A nanobody against Myb/SANT-like DNA-binding domain-containing protein 3

A lysine, with its long hydrocarbon stem and charged tip, stood near one end of a helical site otherwise rich in valine and alanine. The target was Myb/SANT-like DNA-binding domain-containing protein 3 from Pleocyemata, possibly a single domain of it, and the binder was a 120-residue nanobody. All structures and outcomes here were computational predictions, and none came from an assay.

Target sequence: MAEYGEGAEGRRKWFIPYEKKVLTALIEQHKDVVECKKRDGASNREKEKVWEVIAAQFSAHPSTQARTSRELRRCWENMKARAKKALDR

Starting nanobody: EVQLVESGGGLVQAGGSLRLSCAASGFLVSSNTMTWYRQAPGKEREWVAAITTDGSTYYADSVKGRFTISRDNSKNTVYLQMNSLKPEDTAVYYCNVLLELPNGDKATYWGQGTQVTVSS

The predicted pose of the binder on its target:
């Protein structure tokens, strides 16, 4: 049954532009934690929990595919890396 | 069967208080991030508050200091205590959960909502 998460289900592998816009807006709402430069255990645990909140918010958005916090963090890291390459040219 | 049932909404004057409940079945509120959303007529659904598995709480700026999310694990219920209510808080309030399905994928579930009306 492709509908509930097997084989040829309609789950997209990559993010569409609308989803990246949604993710960017959510990160902006939580930027004090997401972009905190502290590396201690308490700060890292808070980042993990905020990413869980971001994943819940993202997955609750209309027209988005439900995604885990890990998927969203990776998407964000990739977006930052692409923006950095554009600046270095 | 996953089910979320909101209750506790009603009509209240500005400055008043209400406590909303979200009774959950089919999963444990203690093991999942639980969220409250609201939707006013003609507006997009707006995130209000979240409580994570370790009990940490997060709020939209528009409600900080006035609303408190909490849970009672023994009753498998999440609450939204709303104080100092304003007409701008008028909306249908929904609870929501992101669950892991048996295959490891995630899906979201919504309750049917409870109306909160704040008169000036």
């Amino acid at each position: 049954m492709a509908e509930y998460g097997e084989g040829a289900e309609g789950r997209r592998k990559w993010f569409i532009p609308y989803e990246k816009k949604v993710l960017t807006a959510l990160i902006e709402q939580h930027k004090d934690v997401v972009e905190c430069k502290k590396r201690d255990g308490a700060s890292n645990r808070e980042k993990e929990k905020v990413w869980e909140v971001i994943a819940a918010q993202f997955s609750a958005h209309p027209s988005t595919q439900a995604r885990t916090s890990r998927e969203l963090r990776r998407c964000w890291e990739n977006m930052k890396a692409r923006a950095k390459k554009a600046l270095d040219r | 069967e996953v089910q979320l049932v909101e209750s506790g909404g009603g009509l209240v004057q500005a400055g008043g208080s209400l406590r909303l409940s979200c009774a959950a079945s089919g999963f444990l509120v203690s093991s999942n991030t639980m969220t409250w959303y609201r939707q006013a007529p003609g507006k997009e659904r707006e995130w209000v508050a979240a409580i994570t598995t370790d009990g940490s709480t997060y709020y939209a700026d528009s409600v900080k200091g006035r609303f408190t999310i909490s849970r009672d694990n023994s009753k498998n219920t999440v609450y939204l205590q709303m104080n100092s209510l304003k007409p701008e808080d008028t909306a249908v309030y929904y609870c929501n959960v992101l669950l892991e399905l048996p295959n490891g994928d995630k899906a979201t579930y919504w309750g049917q909502g409870t109306q909160v009306t704040v008169s000036s």

Numbering is sequential along each chain, not an antibody scheme. Initially, the binder's CDR2 loop met target Lys49, Val50 and Val53, while its CDR3 loop covered target Ala55, Ala56, Ser59 and Thr68. Framework residues also lay against the helix. Every substitution was in the binder, and each variant was made from and compared with the reference, the best design up to then.

Variant 1. Under Tyr58→Asn, Asn96→Leu and Asp105→Ser, the interface was predicted to become weaker. Tyr58 in CDR2 had rested on target Val50 and Val53, whereas the two CDR3 residues had only grazed the target. The variant had no reliable pose. Losing a ring from the valines was a plausible cause, though not an isolated one.

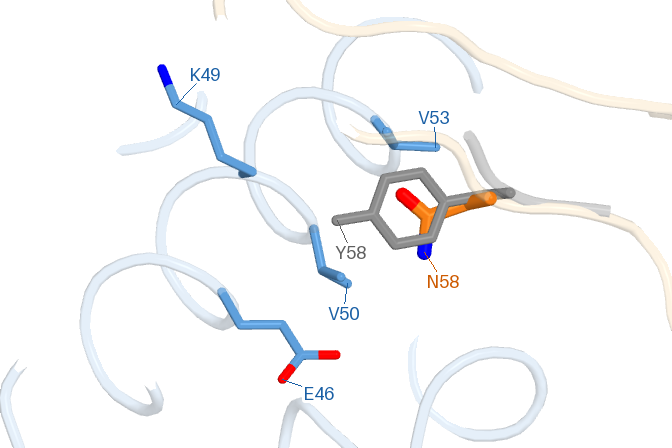
Tyr58→Asn near target Glu46, Lys49, Val50 and Val53, with the old side chain gray, the new one orange and target residues blue. In every panel, a dashed line is a polar contact in that particular model; the text goes by what most predictions agree on, which may be fewer bonds.

Variant 2. Thr35→Val, Ala50→Ile and Asp54→Glu, applied together, yielded a much looser predicted binder. Thr35 in CDR1 had brushed target Ala56, while Ala50 and Asp54 in CDR2 had touched target Val53 and Lys49, respectively. No dependable pose emerged, perhaps because isoleucine crowded a space that suited alanine.

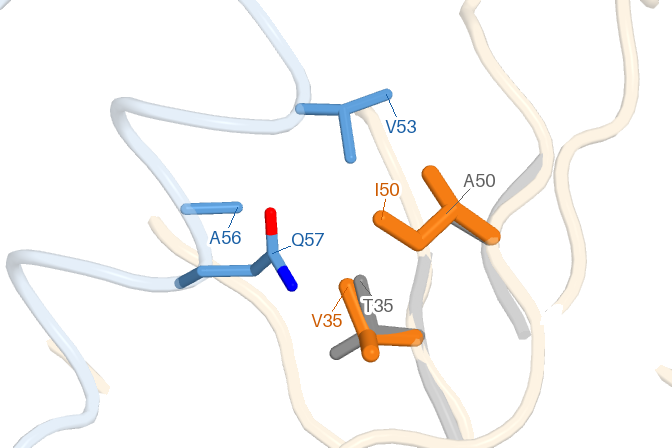
Ala50→Ile and Thr35→Val, laid onto the earlier pose, near target Val53, Ala56 and Gln57.

Variant 3. As a result of Leu28→Thr, Ser56→Pro and Lys106→Arg, predicted affinity was gained. Arg106 in CDR3 kept the lysine's contact with target Thr68, added target Ala66 and formed a salt bridge with target Glu71, as suits its broad, charged tip. Pro56 in CDR2 newly grazed target Lys49, which also gained a salt bridge from binder Asp54. Position 28 in CDR1 made no steady contact either way. Credit could not be divided, and all three entered the reference.

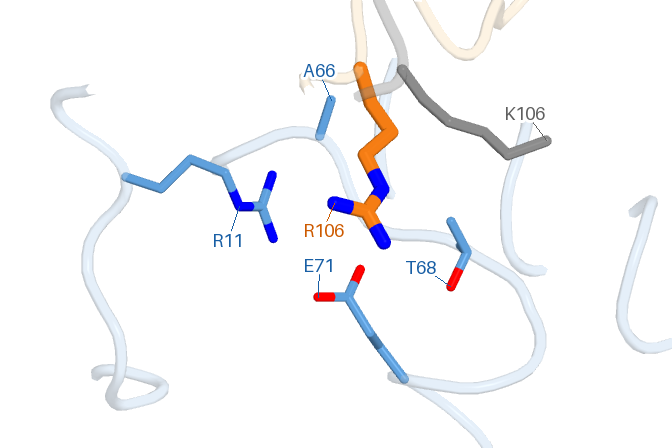
Lys106→Arg with target Arg11, Ala66, Thr68 and Glu71.

Variant 4. Under Thr52→Leu, Thr53→Asn and Leu98→Phe, the modelled interface became much stronger. Leu52 in CDR2 kept the contact with target Lys49 and reached target Glu52. Phe98 in CDR3 also reached that glutamate while still covering target Ala55, Ala56 and Ser59. Both plausibly buried more nonpolar surface. Binder Tyr58 gained a hydrogen bond to target Glu46, Pro56 settled against target Lys49, and Arg106 now paired with target Glu52.

There were costs: Asn53 lost the threonine's hydrogen bonds to target Lys49 and Glu52, binder Asp54 lost its salt bridge, and binder Ala50 left target Val53. All three substitutions were carried forward.

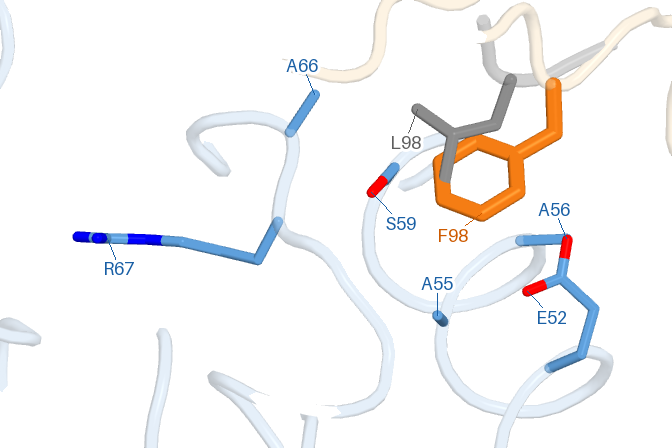
Leu98→Phe with target Glu52, Ala55, Ala56 and Ser59.

Variant 5. Phe98→Leu, applied to the new reference, yielded a far looser predicted binder. Leucine retained target Ala55 and Ser59 but not Glu52 or Ala56, and binder Thr33 lost its hydrogen bond to target Glu52. A new salt bridge from binder Asp105 to target Arg11 did not compensate. This reversal isolated the value of phenylalanine, whose flat ring apparently covered the small helix residues better.

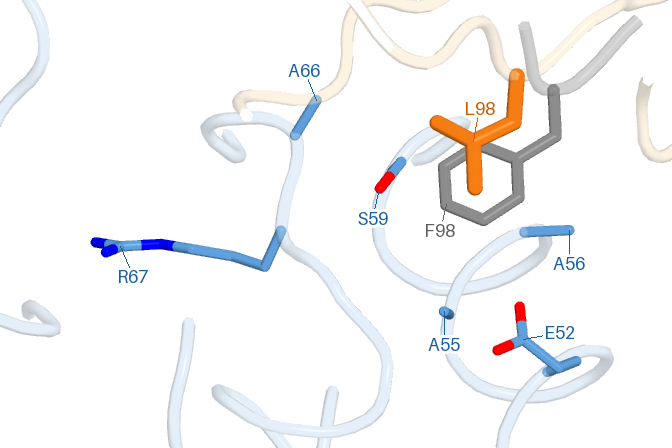
Phe98→Leu with target Glu52, Ala55, Ala56 and Ser59.

Variant 6. As a result of Leu52→Phe, much predicted affinity was lost. Leucine had lain against target Lys49 and Glu52, and with phenylalanine the binder could not be placed reliably. The rigid ring probably fitted poorly between those long side chains, so being hydrophobic was not enough.

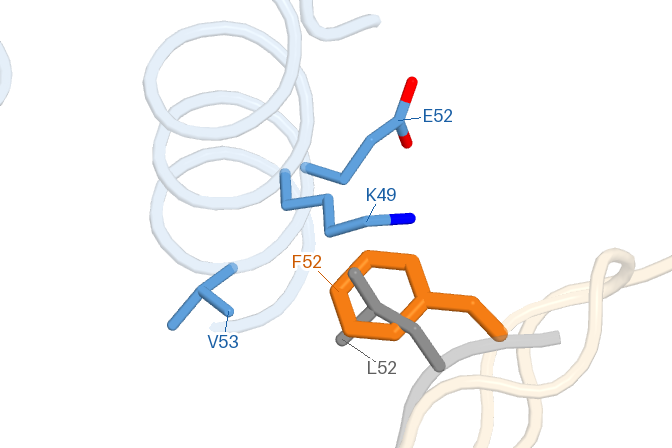
Leu52→Phe near target Lys49, Glu52 and Val53.

Variant 7. Under Leu52→Tyr, Asp54→Gln and Arg106→Phe, the interface was expected to weaken. The binder adopted a different pose. Tyr52 met target Gln29 and His30, which Gln54 also grazed, and Phe106 lay on target Tyr18, Lys21, Val22 and Ala25. These contacts replaced the leucine's packing and the arginine's salt bridge, a reminder that new contacts need not mean a better complex.

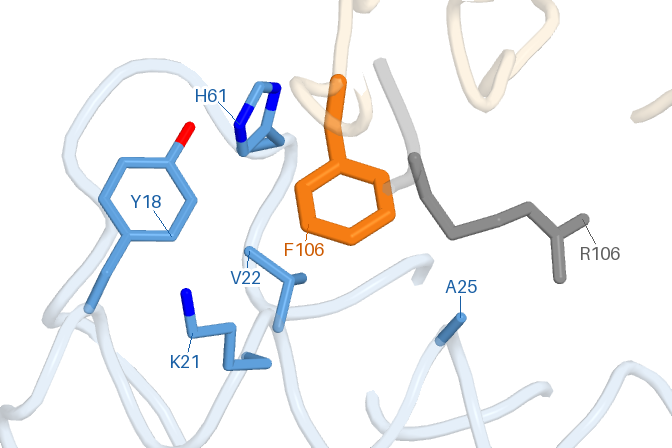
Arg106→Phe, with the old binder laid onto the new pose, near target Tyr18, Lys21, Val22 and Ala25.

Variant 8. Thr33→Ala, Tyr58→Phe and Gly104→Ala together yielded a much looser predicted binder, with no trustworthy pose. The first two removed the hydroxyls that had hydrogen-bonded to target Glu52 and Glu46, respectively, while Gly104 in CDR3 had only skimmed target Thr68. Losing partners for both glutamates was a reasonable explanation, although alanine might also have restricted the loop.

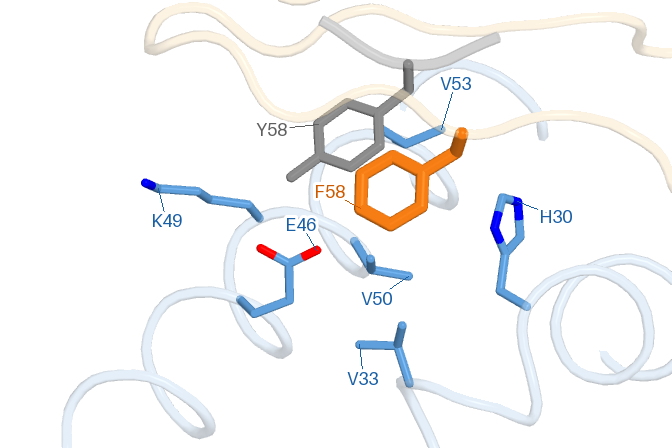
Tyr58→Phe near target Glu46, Lys49, Val50 and Val53.

Variant 9. As a result of Asp54→Glu, predicted affinity was neither gained nor lost to any clear degree. Aspartate had only brushed target Lys49, and the longer glutamate made no steady contact. An opposite charge nearby did not guarantee a salt bridge. The reference kept Asp54.

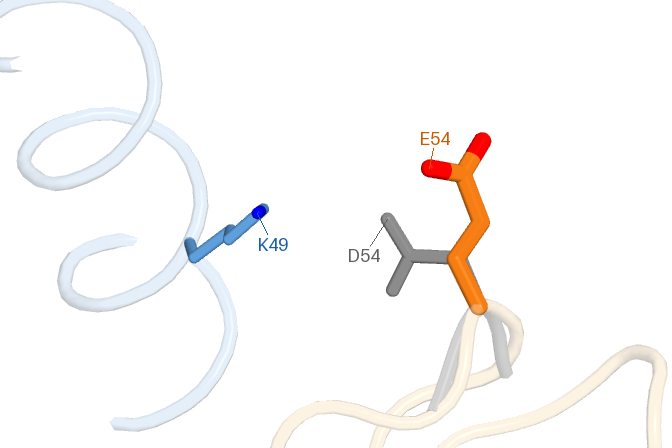
Asp54→Glu near target Lys49.

Variant 10. Under Gly104→Asp, the modelled interface stayed about as strong. Aspartate kept the glancing contact with target Thr68 and added another with target Arg70, while binder Asp105 paired with target Arg11. These peripheral contacts apparently offered little net benefit, and Gly104 was retained.

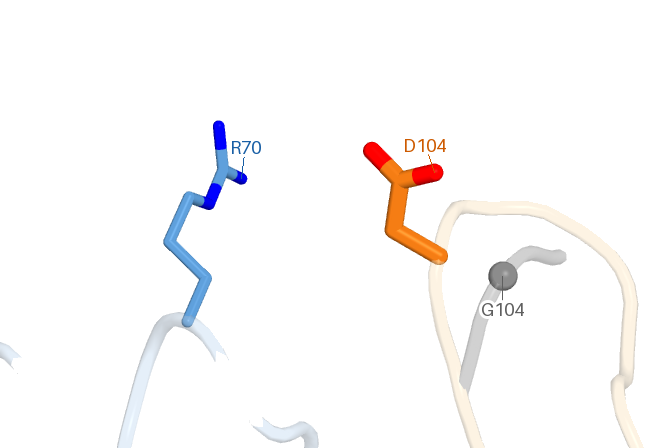
Gly104→Asp near target Arg70.

Variant 11. Pro56→Ser, Tyr58→Lys and Asp105→Ser, applied together, yielded a looser predicted binder. Lys58 replaced the hydrogen bond to target Glu46 with a salt bridge and kept target Val53, but lost Val50. Ser56 only grazed target Lys49, where proline had packed, and position 105 stayed marginal. The new charge pair seemingly could not repay the lost packing.

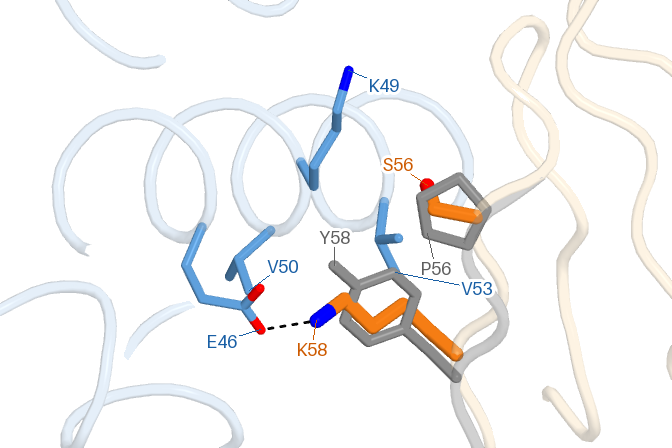
Tyr58→Lys and Pro56→Ser with target Glu46, Lys49, Val50 and Val53.

Variant 12. As a result of Phe98→Arg, predicted affinity fell steeply, and no reliable pose remained. Although target Glu52 offered an opposite charge, much of the surface under the ring belonged to target Ala55, Ala56 and Ser59. A flexible, charged side chain was probably a poor cover for it.

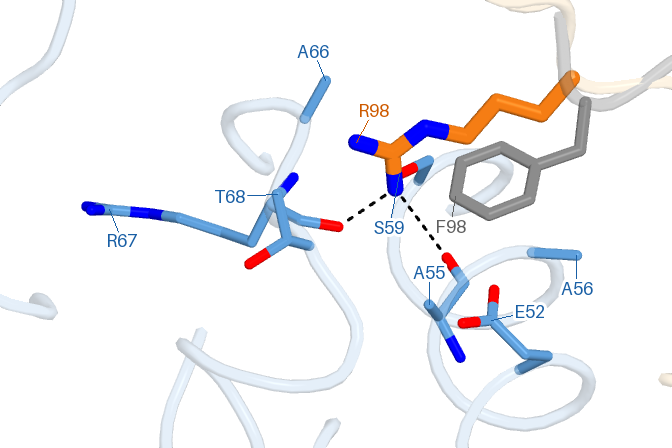
Phe98→Arg near target Glu52, Ala55, Ala56 and Ser59.

Variant 13. Under Leu52→Glu, Phe98→Asn and Thr108→Tyr, the interface was predicted to become far weaker. Two nonpolar side chains touching target Glu52 turned polar, one of them sharing its negative charge, and CDR3 Thr108 grew bulkier beside target Ser59. Any of these could have explained the lack of a dependable pose.

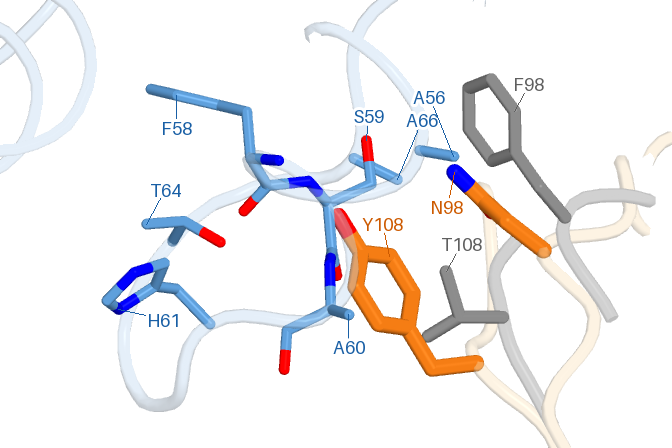
Thr108→Tyr and Phe98→Asn, laid onto the earlier pose, near target Ala56, Ser59 and Ala60.

Variant 14. Arg106→Phe, applied alone, yielded a far looser predicted binder. The salt bridge to target Glu52 and the contact with target Thr68 disappeared. As in variant 7, the pose changed, putting the ring on target Tyr18, Lys21, Val22 and Ala25, and here also His61. Arginine may have helped fix the orientation, or the ring may have drawn the binder elsewhere.

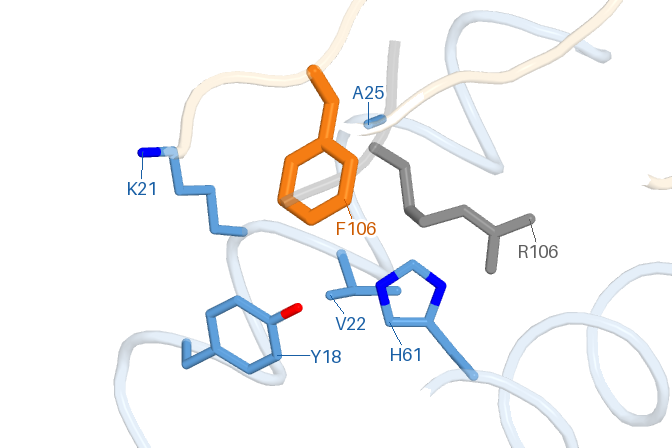
Arg106→Phe, with the old binder laid onto the new pose, near target Tyr18, Lys21, Val22, Ala25 and His61.

Variant 15. As a result of Tyr58→Trp, Asp105→Glu and Arg106→Ile, much computed affinity was lost, leaving the pose uncertain. Tryptophan lacked the hydroxyl that had met target Glu46, and isoleucine could not form a salt bridge with target Glu52. Those losses seemed likelier causes than lengthening residue 105, which had only grazed target Arg11.

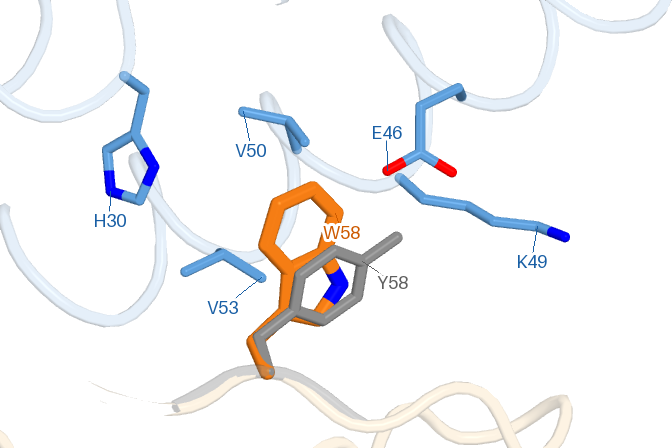
Tyr58→Trp, laid onto the earlier pose, near target Glu46, Lys49, Val50 and Val53.

Variant 16. Under Leu52→Ile, Tyr58→Trp and Phe98→Met, the modelled interface became much weaker, and no credible placement was found. The three original residues had covered the target helix from Glu46 to Ser59. Their replacements were all hydrophobic but differently shaped, suggesting that fit mattered, although no single culprit could be identified.

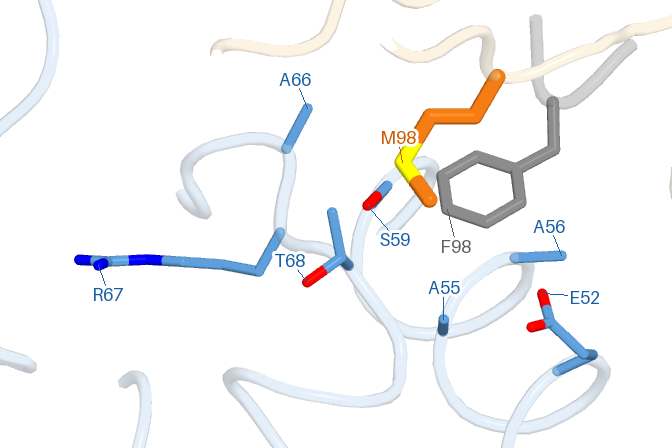
Phe98→Met near target Glu52, Ala55, Ala56 and Ser59.

Variant 17. Tyr58→Phe, Arg106→Ile and Thr108→Tyr together yielded a much looser predicted binder without a reliable pose. As in variant 15, the groups that had bonded to target Glu46 and Glu52 were both removed. The added ring beside target Ser59 may also have caused crowding.

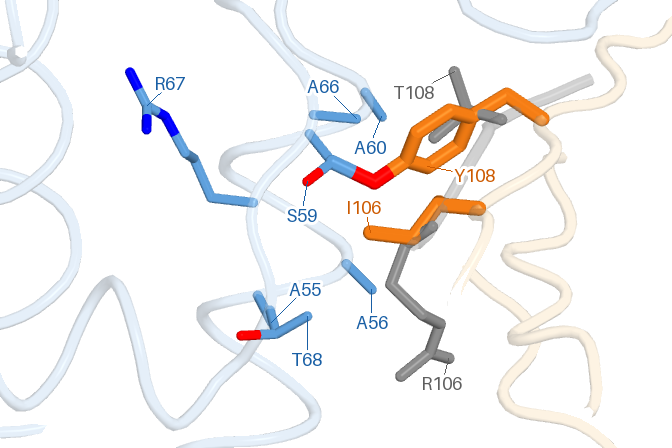
Arg106→Ile and Thr108→Tyr near target Ala56, Ser59, Ala60 and Thr68.

Variant 18. As a result of Glu100→Arg, predicted affinity was gained. Neither residue at this CDR3 position touched the target steadily, so direct contacts did not explain the result. Elsewhere, binder Thr33 added packing against target Glu52, and binder Asp105 formed a salt bridge with target Arg11. The charge reversal may have acted indirectly through the loop. It was kept.

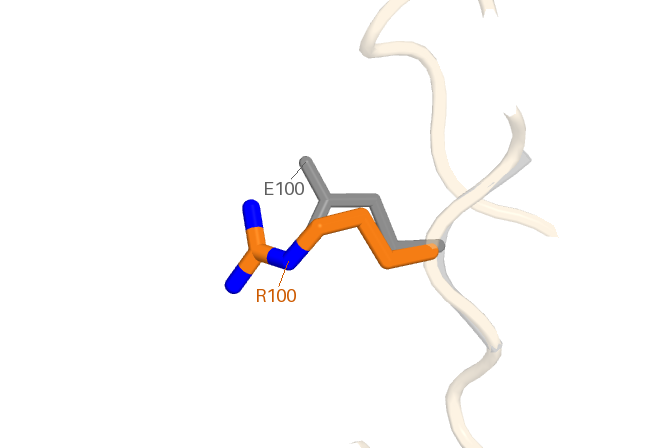
Glu100→Arg, with no target residue close enough to be drawn.

Variant 18 was the best design overall, with a confidently modelled interface and far better predicted binding than the start. It carried Leu28→Thr, Thr52→Leu, Thr53→Asn, Ser56→Pro, Leu98→Phe, Glu100→Arg and Lys106→Arg.

Final nanobody: EVQLVESGGGLVQAGGSLRLSCAASGFTVSSNTMTWYRQAPGKEREWVAAILNDGPTYYADSVKGRFTISRDNSKNTVYLQMNSLKPEDTAVYYCNVFLRLPNGDRATYWGQGTQVTVSS

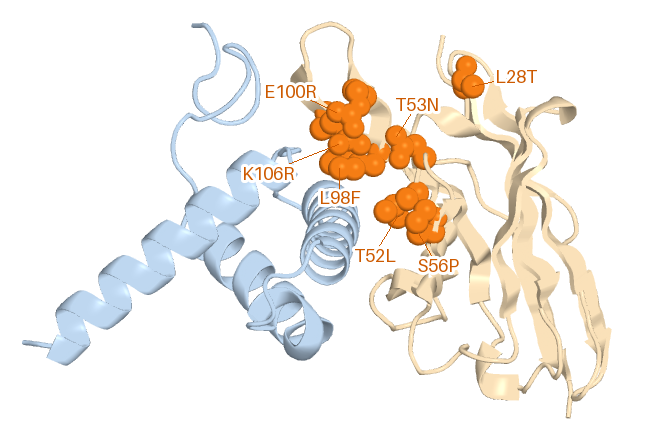
The whole final complex, with the target pale blue, the binder pale orange and side chains that differ from the start shown as orange spheres.

The predictions favored a binder that covered the target helix closely and partnered its glutamates. Single substitutions gave the firmest guidance: phenylalanine at 98 over target Ala55, Ala56 and Ser59, leucine at 52 against target Lys49 and Glu52, and arginine at 106 to pair with target Glu52. Arginine was also preferred to glutamate at 100, outside the contact surface.

Combined substitutions suggested keeping binder Tyr58, with its ring on target Val50 and Val53 and its hydroxyl at target Glu46, along with Thr33 to hydrogen-bond to target Glu52 and Pro56 against target Lys49. Framework Tyr37, Trp47 and Trp110 touched the helix at both start and finish but were never varied.

The predictions argued against leucine or arginine at 98 and against aromatic rings at 52 or 106, and less certainly against extra bulk at 50 or 108. Acidic substitutions at the marginal positions 54 and 104 offered no predicted advantage.